# Fitting a minibinder to a tail assembly chaperone

How can one small protein satisfy a surface that is both greasy and charged? This site on a tail assembly chaperone sets phenylalanines and leucines beside glutamates and arginines, so a binder must cover hydrocarbon without stranding charges away from water.

The target's sequence: MTNRRVSIIKQYDHSNGQTLVPIEDLVVAQTAATSLARQVRDLTTDLTETERERARLVDLERTTAHQLERVAAQRDELREFLQFAMANAVFSDGFMRIGLLKASGALGLSPDAADRVVTFFQNGCRP

The starting minibinder: SDRERMYRELMELIQNPNATREQYEAVLRKYGVPPTDDNLLFLAGLSDIYQALVNSPAFKRWVEEYDRRTGLPPRSPEEALTSIFTTQMREVL

Folding the sequences together gives this model.
Amino acid sequence: MTNRRVSIIKQYDHSNGQTLVPIEDLVVAQTAATSLARQVRDLTTDLTETERERARLVDLERTTAHQLERVAAQRDELREFLQFAMANAVFSDGFMRIGLLKASGALGLSPDAADRVVTFFQNGCRP
Amino acid sequence: SDRERMYRELMELIQNPNATREQYEAVLRKYGVPPTDDNLLFLAGLSDIYQALVNSPAFKRWVEEYDRRTGLPPRSPEEALTSIFTTQMREVL
């Protein structure tokens, strides 16, 4: 334990009585250990990058979900306002023609149904 | 964003019954939106509807009921129309 300069041949295989470990076997073991250490480092790096990407995607998903909720609420409000406008015969040429056609799409009406709504208002709300 | 600024500037014109076509065109051109006859007709229509509804008792009641039912803070007719027309401008422009 006090020898500060240890030869490469100082191995536990001395305990096999008289048999020395060939340097070739030590080199093979060291090469394998070095290769495994590189694999662990590479896997650790890959894991770290994967965890960073996962965190980024979680944040993106949360932000996107909040934006979708806001857009949905805005469209619900617009839809209910347009129902009020149709029920209360609120008219202008620009609003009623362009707004109703585009908002009829937002209400899920077919193009034919949207045209009937516009025609209904243009005929003074008579069937 | 530039779009949100455009909508705020257009809402100022919509609220002004004396706003001119040239004022609408200037705002649209400032933000790179073509001042087509359809876009100008749409905006003029929003102004007409704004003027018809902003003092309407029926619309005021509708806003109060909508806000109560959906859990929004109470809004004036002006605030409600600004929100609604901004949403509609996003769809059209």
């Amino acid at each position: 334990m006090t020898n500060r300069r240890v030869s490469i041949i100082k191995q536990y295989d001395h305990s096999n009585g008289q048999t020395l470990v060939p340097i070739e076997d030590l080199v093979v073991a060291q090469t394998a250990a070095t290769s495994l250490a590189r694999q662990v480092r590479d896997l650790t790096t890959d894991l770290t990058e994967t965890e960073r990407e996962r965190a980024r995607l979680v944040d993106l998903e949360r932000t996107t979900a909040h934006q979708l909720e806001r857009v949905a609420a805005q469209r619900d409000e617009l839809r209910e306002f347009l129902q009020f406008a149709m029920a209360n015969a609120v008219f202008s040429d620009g609003f009623m023609r362009i707004g109703l056609l585009k908002a009829s799409g937002a209400l899920g009406l077919s193009p034919d149904a949207a045209d009937r709504v516009v025609t209904f208002f243009q005929n003074g709300c008579r069937p | 964003s530039d779009r949100e600024r455009m909508y705020r500037e257009l809402m100022e014109l919509i609220q002004n019954p004396n706003a001119t076509r040239e004022q609408y065109e200037a705002v649209l051109r400032k933000y790179g939106v073509p001042p087509t006859d359809d876009n100008l007709l749409f905006l003029a229509g929003l102004s007409d509807i704004y003027q018809a509804l902003v003092n309407s008792p029926a619309f005021k009641r509708w806003v109060e009921e909508y806000d109560r039912r959906t859990g929004l803070p109470p809004r004036s007719p002006e605030e409600a129309l600004t929100s609604i027309f901004t949403t509609q401008m996003r769809e059209v422009l």

All structures and changes in binding here are predictions, not measurements. Each step alters the working design, the best binder so far.

## The acidic edge and the aromatic patch

What does R75A do in a loop of the binder? It is predicted to be severely damaging. The arginine forms a salt bridge with the target's E77, and with alanine the binder finds no reliable placement. That charge pair probably helps to position it, and the arginine stays.

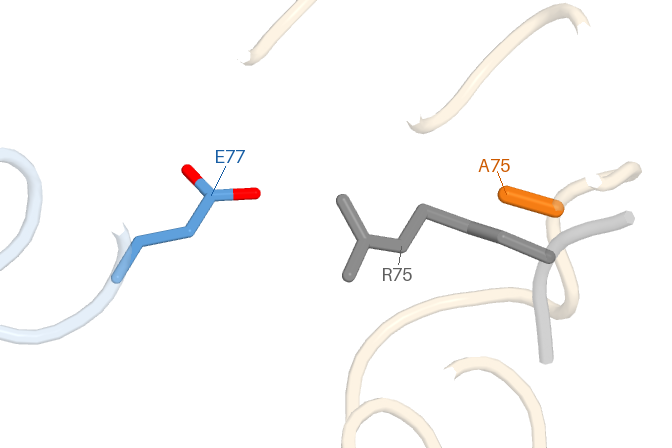
R75A beside the target's E77, with the old side chain in gray, the new in orange and the target's residues in blue. Throughout, dashed lines are the polar contacts of just the one model drawn; a bond that most other predictions lack is treated as absent in the text.

And I49F/I84L, in helices 3 and 5? Together they are predicted to weaken binding, and neither is kept. I49 touches the target's V90, F91 and F95, whereas phenylalanine misses F95. Leucine at 84 adds the target's L78, but the binder's L81 leaves the target's F81 and its S83 loses a hydrogen bond to the target's E77. Shape may matter here as well as hydrophobicity.

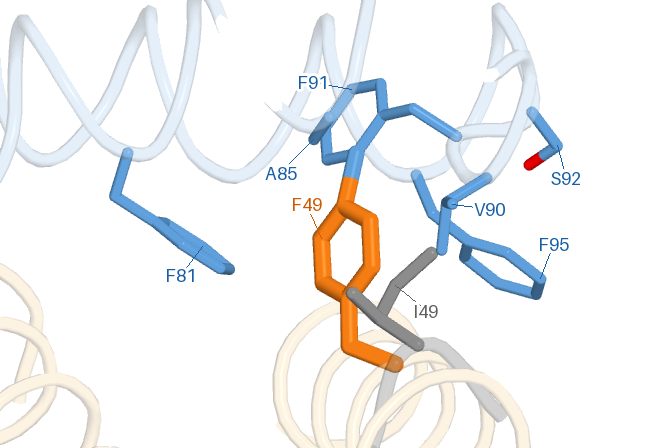
I49F near the target's V90, F91 and F95.

Does F59M, in helix 4, make a difference? Predicted binding is essentially unchanged. Methionine meets the target's F81 and F84 just as the ring does, although the binder shifts and its L46 and I49 leave the target's F95. A flexible hydrophobic chain seems to suffice, but F59 remains.

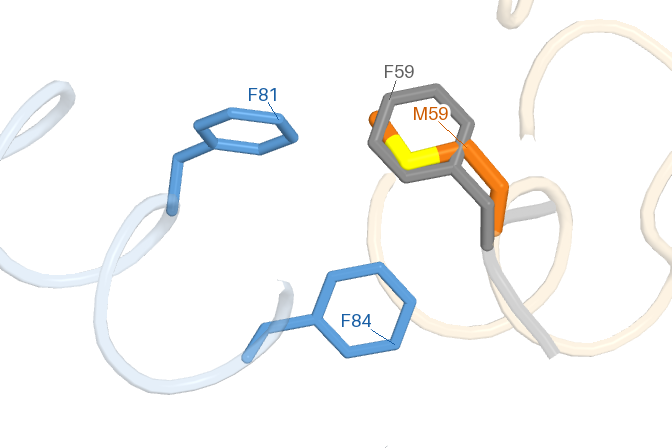
F59M against the target's F81 and F84.

What about D48L/Y66R, in helices 3 and 4? The pair is predicted to boost binding greatly, and it enters the working design. Aspartate 48 only grazes the target's S92, while leucine lies against the target's F95, G99 and L100, a nonpolar surface ill suited to a carboxylate. Arginine 66 keeps the tyrosine's contacts with the target's E77 and E80 and adds a salt bridge to E80.

The binder also repositions. Its R21 and D37 reach the target's L109, and R21 hydrogen-bonds to the backbone of the target's L107, while some contacts with the target's V90 and F95 lapse. Both substitutions make chemical sense, but neither can claim the gain alone.

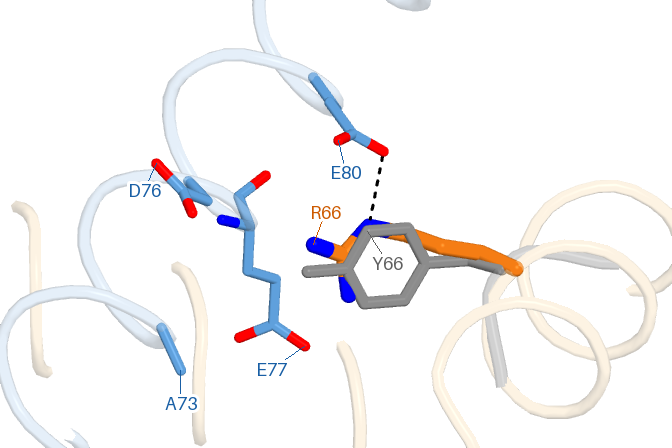
Y66R near the target's E77 and E80, with the old binder laid onto the new pose.

How does W62A fare, also in helix 4? It is predicted to destabilize the complex drastically. Tryptophan spans the target's E80, F81 and F84, and with alanine no dependable arrangement of the two proteins emerges. A methyl group presumably cannot replace so broad a surface, so W62 stays.

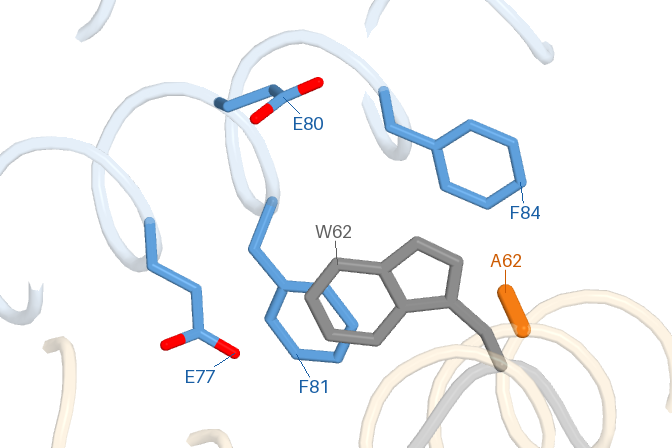
W62A facing the target's E80, F81 and F84.

## Along helix 3

What follows from L41F/A44S? Predicted binding is sharply reduced, and the pair is dropped. L41 nestles among the target's A103, S104, L109, A113, A114 and V117, but phenylalanine loses A103 and S104. Position 44 touches the target only lightly with either residue. The binder's R21 and D37 also leave the target's L109, and D37 loses its hydrogen bond to the backbone of the target's S110. The rigid ring may fit this hollow poorly, though the serine could contribute.

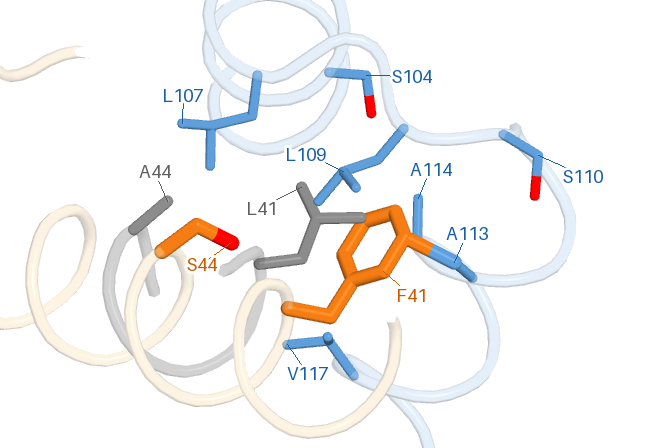
L41F/A44S near the target's S104, L107, L109, A113 and V117.

Where does L48V/E91Q lead? It is predicted to diminish binding steeply, so it is set aside. Of the leucine's target partners, the shorter valine keeps only G99, giving up F95 and L100. In helix 5, neutral glutamine cannot maintain E91's salt bridge to the target's R75. The binder gains contacts with the target's L107 and G108 but loses others with L109 and S110. This step alone cannot apportion the blame.

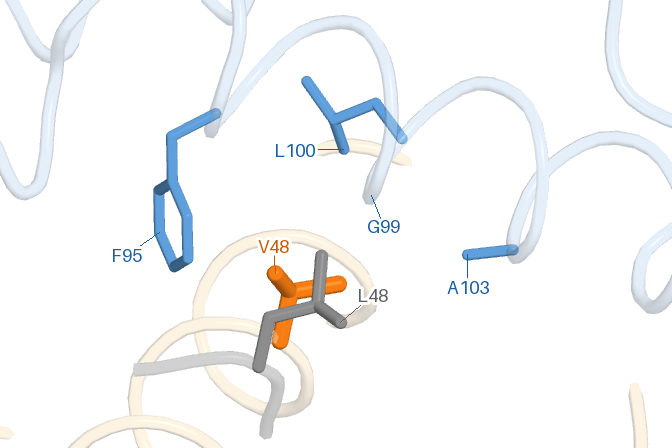
L48V beside the target's F95, G99 and L100.

And A52K, a turn farther along helix 3? It is predicted to be advantageous, and it joins the working design. Alanine touches the target's F95, and lysine reaches V90 as well, although the binder's L81 slips off the target's F81. No salt bridge appears. The benefit probably comes from lysine's long hydrocarbon stem, which can cover nonpolar surface while its charged tip stays in water.

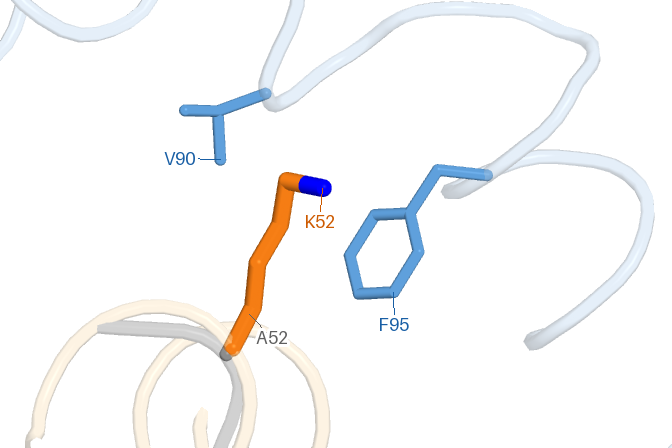
A52K next to the target's V90 and F95.

## Helix 5

What happens with E91P, near the binder's C-terminus? It is predicted to be tolerated, with no clear gain, and E91 is retained. The salt bridge to the target's R75 disappears, and proline makes no lasting contact. This bridge therefore seems dispensable, which points to the valine as the likelier trouble in L48V/E91Q.

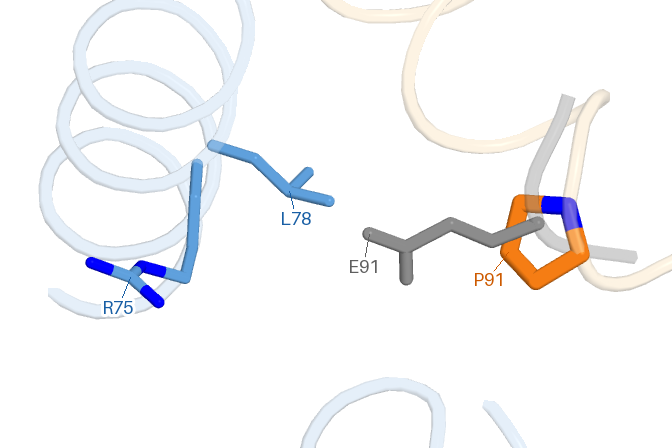
E91P near the target's R75 and L78.

How does Q88I compare? Predicted binding stays about level, so Q88 remains. Isoleucine keeps the glutamine's contacts with the target's L78 and C125 and adds F120. Elsewhere the binder picks up the target's A113 and V90, while its L41 and F85 lose the target's V117 and F81, respectively. The gains and losses may simply cancel.

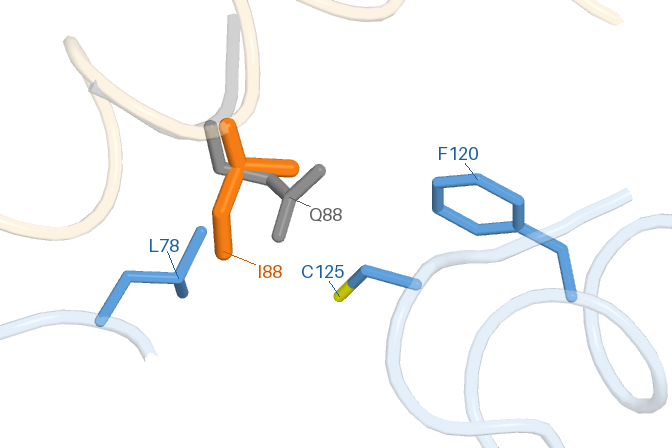
Q88I among the target's L78, F120 and C125.

## The hydrophobic face and its polar borders

What comes of A44I/I49N, in helix 3? The pair is predicted to be highly damaging and is discarded. Isoleucine 44 finds no consistent partner, where alanine brushes the target's L100 and A103. I49 by now sits among the target's V90, F91, M96 and F121, whereas asparagine meets only F91 and F95. The binder shifts, gaining a hydrogen bond to the backbone of the target's V90 but losing those to L107 and S110. Placing an amide in such greasy surroundings is a plausible cost, though it is not tested alone.

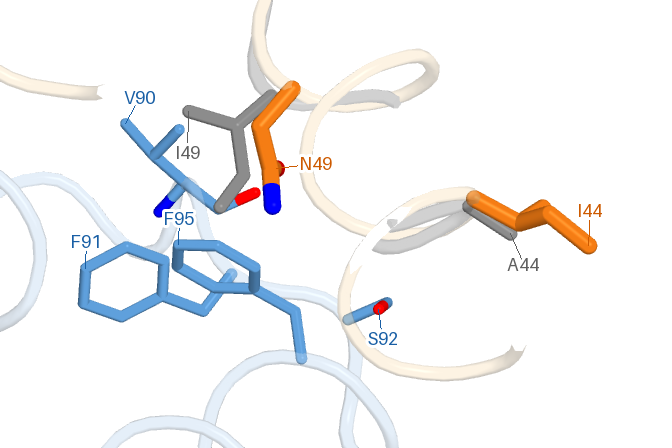
A44I/I49N near the target's V90, F91 and F95, with the old binder laid onto the new pose.

What does L48W do? It is predicted to weaken binding substantially, and L48 stays. Tryptophan keeps the target's F95 and G99 but trades L100 for M96. The binder's D37, L41 and I49 lose the target's S110, A103 and V90, respectively, as though the bulky ring disturbed the seating of helix 3. Given the valine variant too, leucine looks well matched in size and shape.

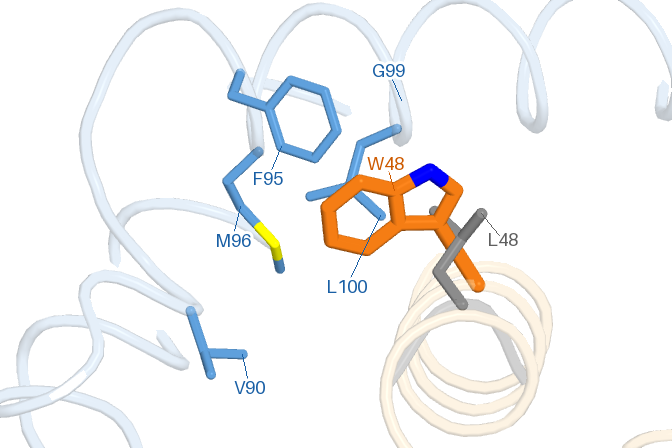
L48W against the target's F95, M96, G99 and L100.

And L40W/R66Y, which includes a return to the starting tyrosine? Predicted binding is greatly reduced, so neither carries forward. L40 rests against the target's L109, but tryptophan holds no stable contact. Tyrosine still touches the target's E77 and E80, without the salt bridge. The hydrogen bonds to the backbone of the target's L107 and S110 also vanish. With both ends of the interface altered, the value of R66 itself remains uncertain.

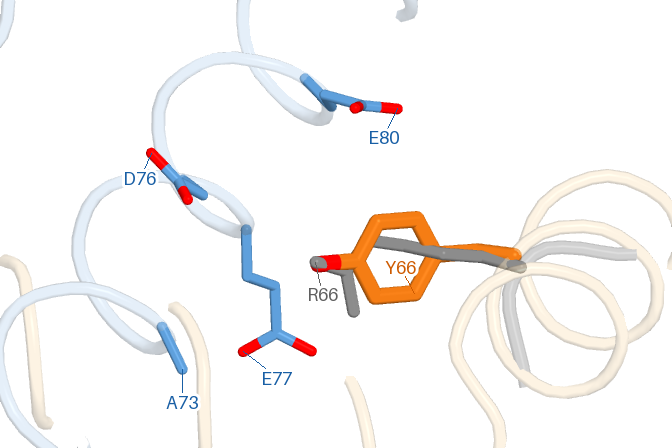
R66Y near the target's E77 and E80, with the old binder laid onto the new pose.

How does the complex respond to D38E/S83K? The pair is predicted to destabilize it markedly and is not adopted. Glutamate preserves D38's salt bridge with the target's R116. Lysine, despite its complementary charge, hardly meets the target's E77, to which S83 hydrogen-bonds. The binder's L41 and L48 also lose the target's A103 and F95, respectively. Polar contacts probably need the right reach as well as the right charge, though either substitution could be responsible.

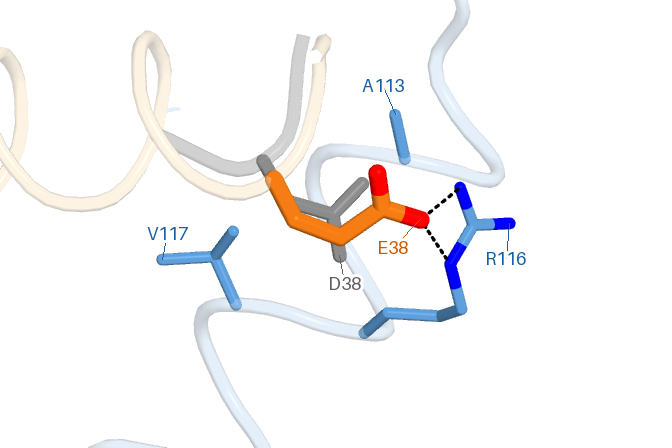
D38E near the target's A113, R116 and V117.

What of K52D/Q88L? It is predicted to diminish binding, and the working design stands. Aspartate keeps the target's F95 but no longer reaches V90, while leucine meets the target's L78 and C125 as glutamine does. Since isoleucine is tolerated at 88, suspicion falls on the short aspartate, whose charge lies close to nonpolar surface.

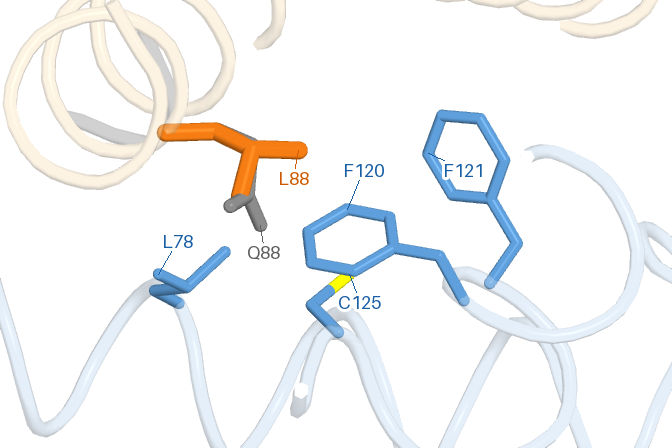
Q88L near the target's L78, F120 and C125.

Does F42L, in helix 3, change anything? It is predicted to weaken binding severely, so F42 stays. Both side chains touch the target's F120 and F121, so the contacts alone do not explain the loss. Leucine may offer those rings too little surface, or lack a useful aromatic interaction.

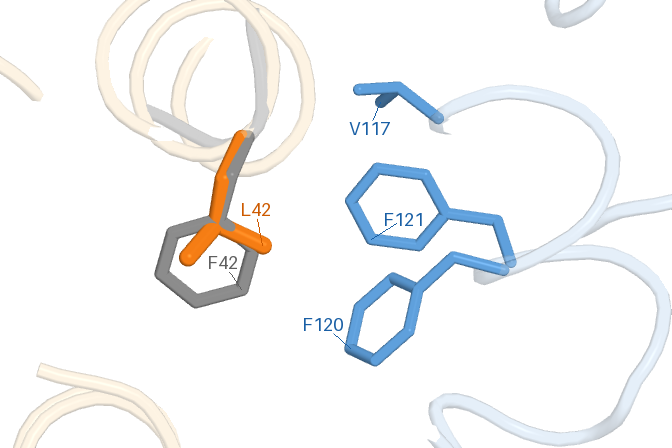
F42L facing the target's V117, F120 and F121.

## What the target asks of a binder

The best design carries D48L/A52K/Y66R and is predicted to bind far more strongly than the starting one.

Its sequence: SDRERMYRELMELIQNPNATREQYEAVLRKYGVPPTDDNLLFLAGLSLIYQKLVNSPAFKRWVEERDRRTGLPPRSPEEALTSIFTTQMREVL

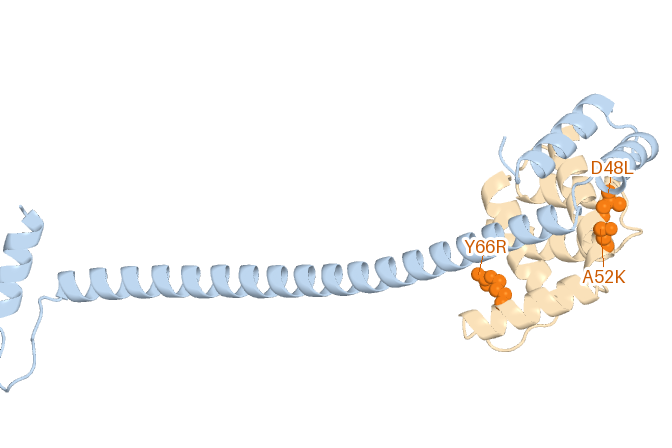
The final complex, with the target in pale blue, the binder in pale orange and the side chains that differ from the start as orange spheres.

The predictions favor a closely fitted hydrophobic face on the binder's helix 3: F42 against the target's F120 and F121, and L48 against its F95, G99 and L100. Paired substitutions also suggest keeping L41 and I49. At binder position 52, lysine is favored, apparently for its reach to the target's V90. On helix 4, the broad ring of W62 is favored over the target's F81 and F84, while position 59 accepts methionine too.

Along the target's acidic edge, the predictions favor the binder's R75 opposite E77 and, less certainly, R66 opposite E80 and a hydrogen-bonding S83. Binder positions 88 and 91 allow more freedom. The predictions argue against shrinking binder residues 42, 62 or 75 or enlarging 48. More tentatively, they discourage short polar side chains on the nonpolar face and changes that break the hydrogen bonds to the backbone of the target's L107 and S110.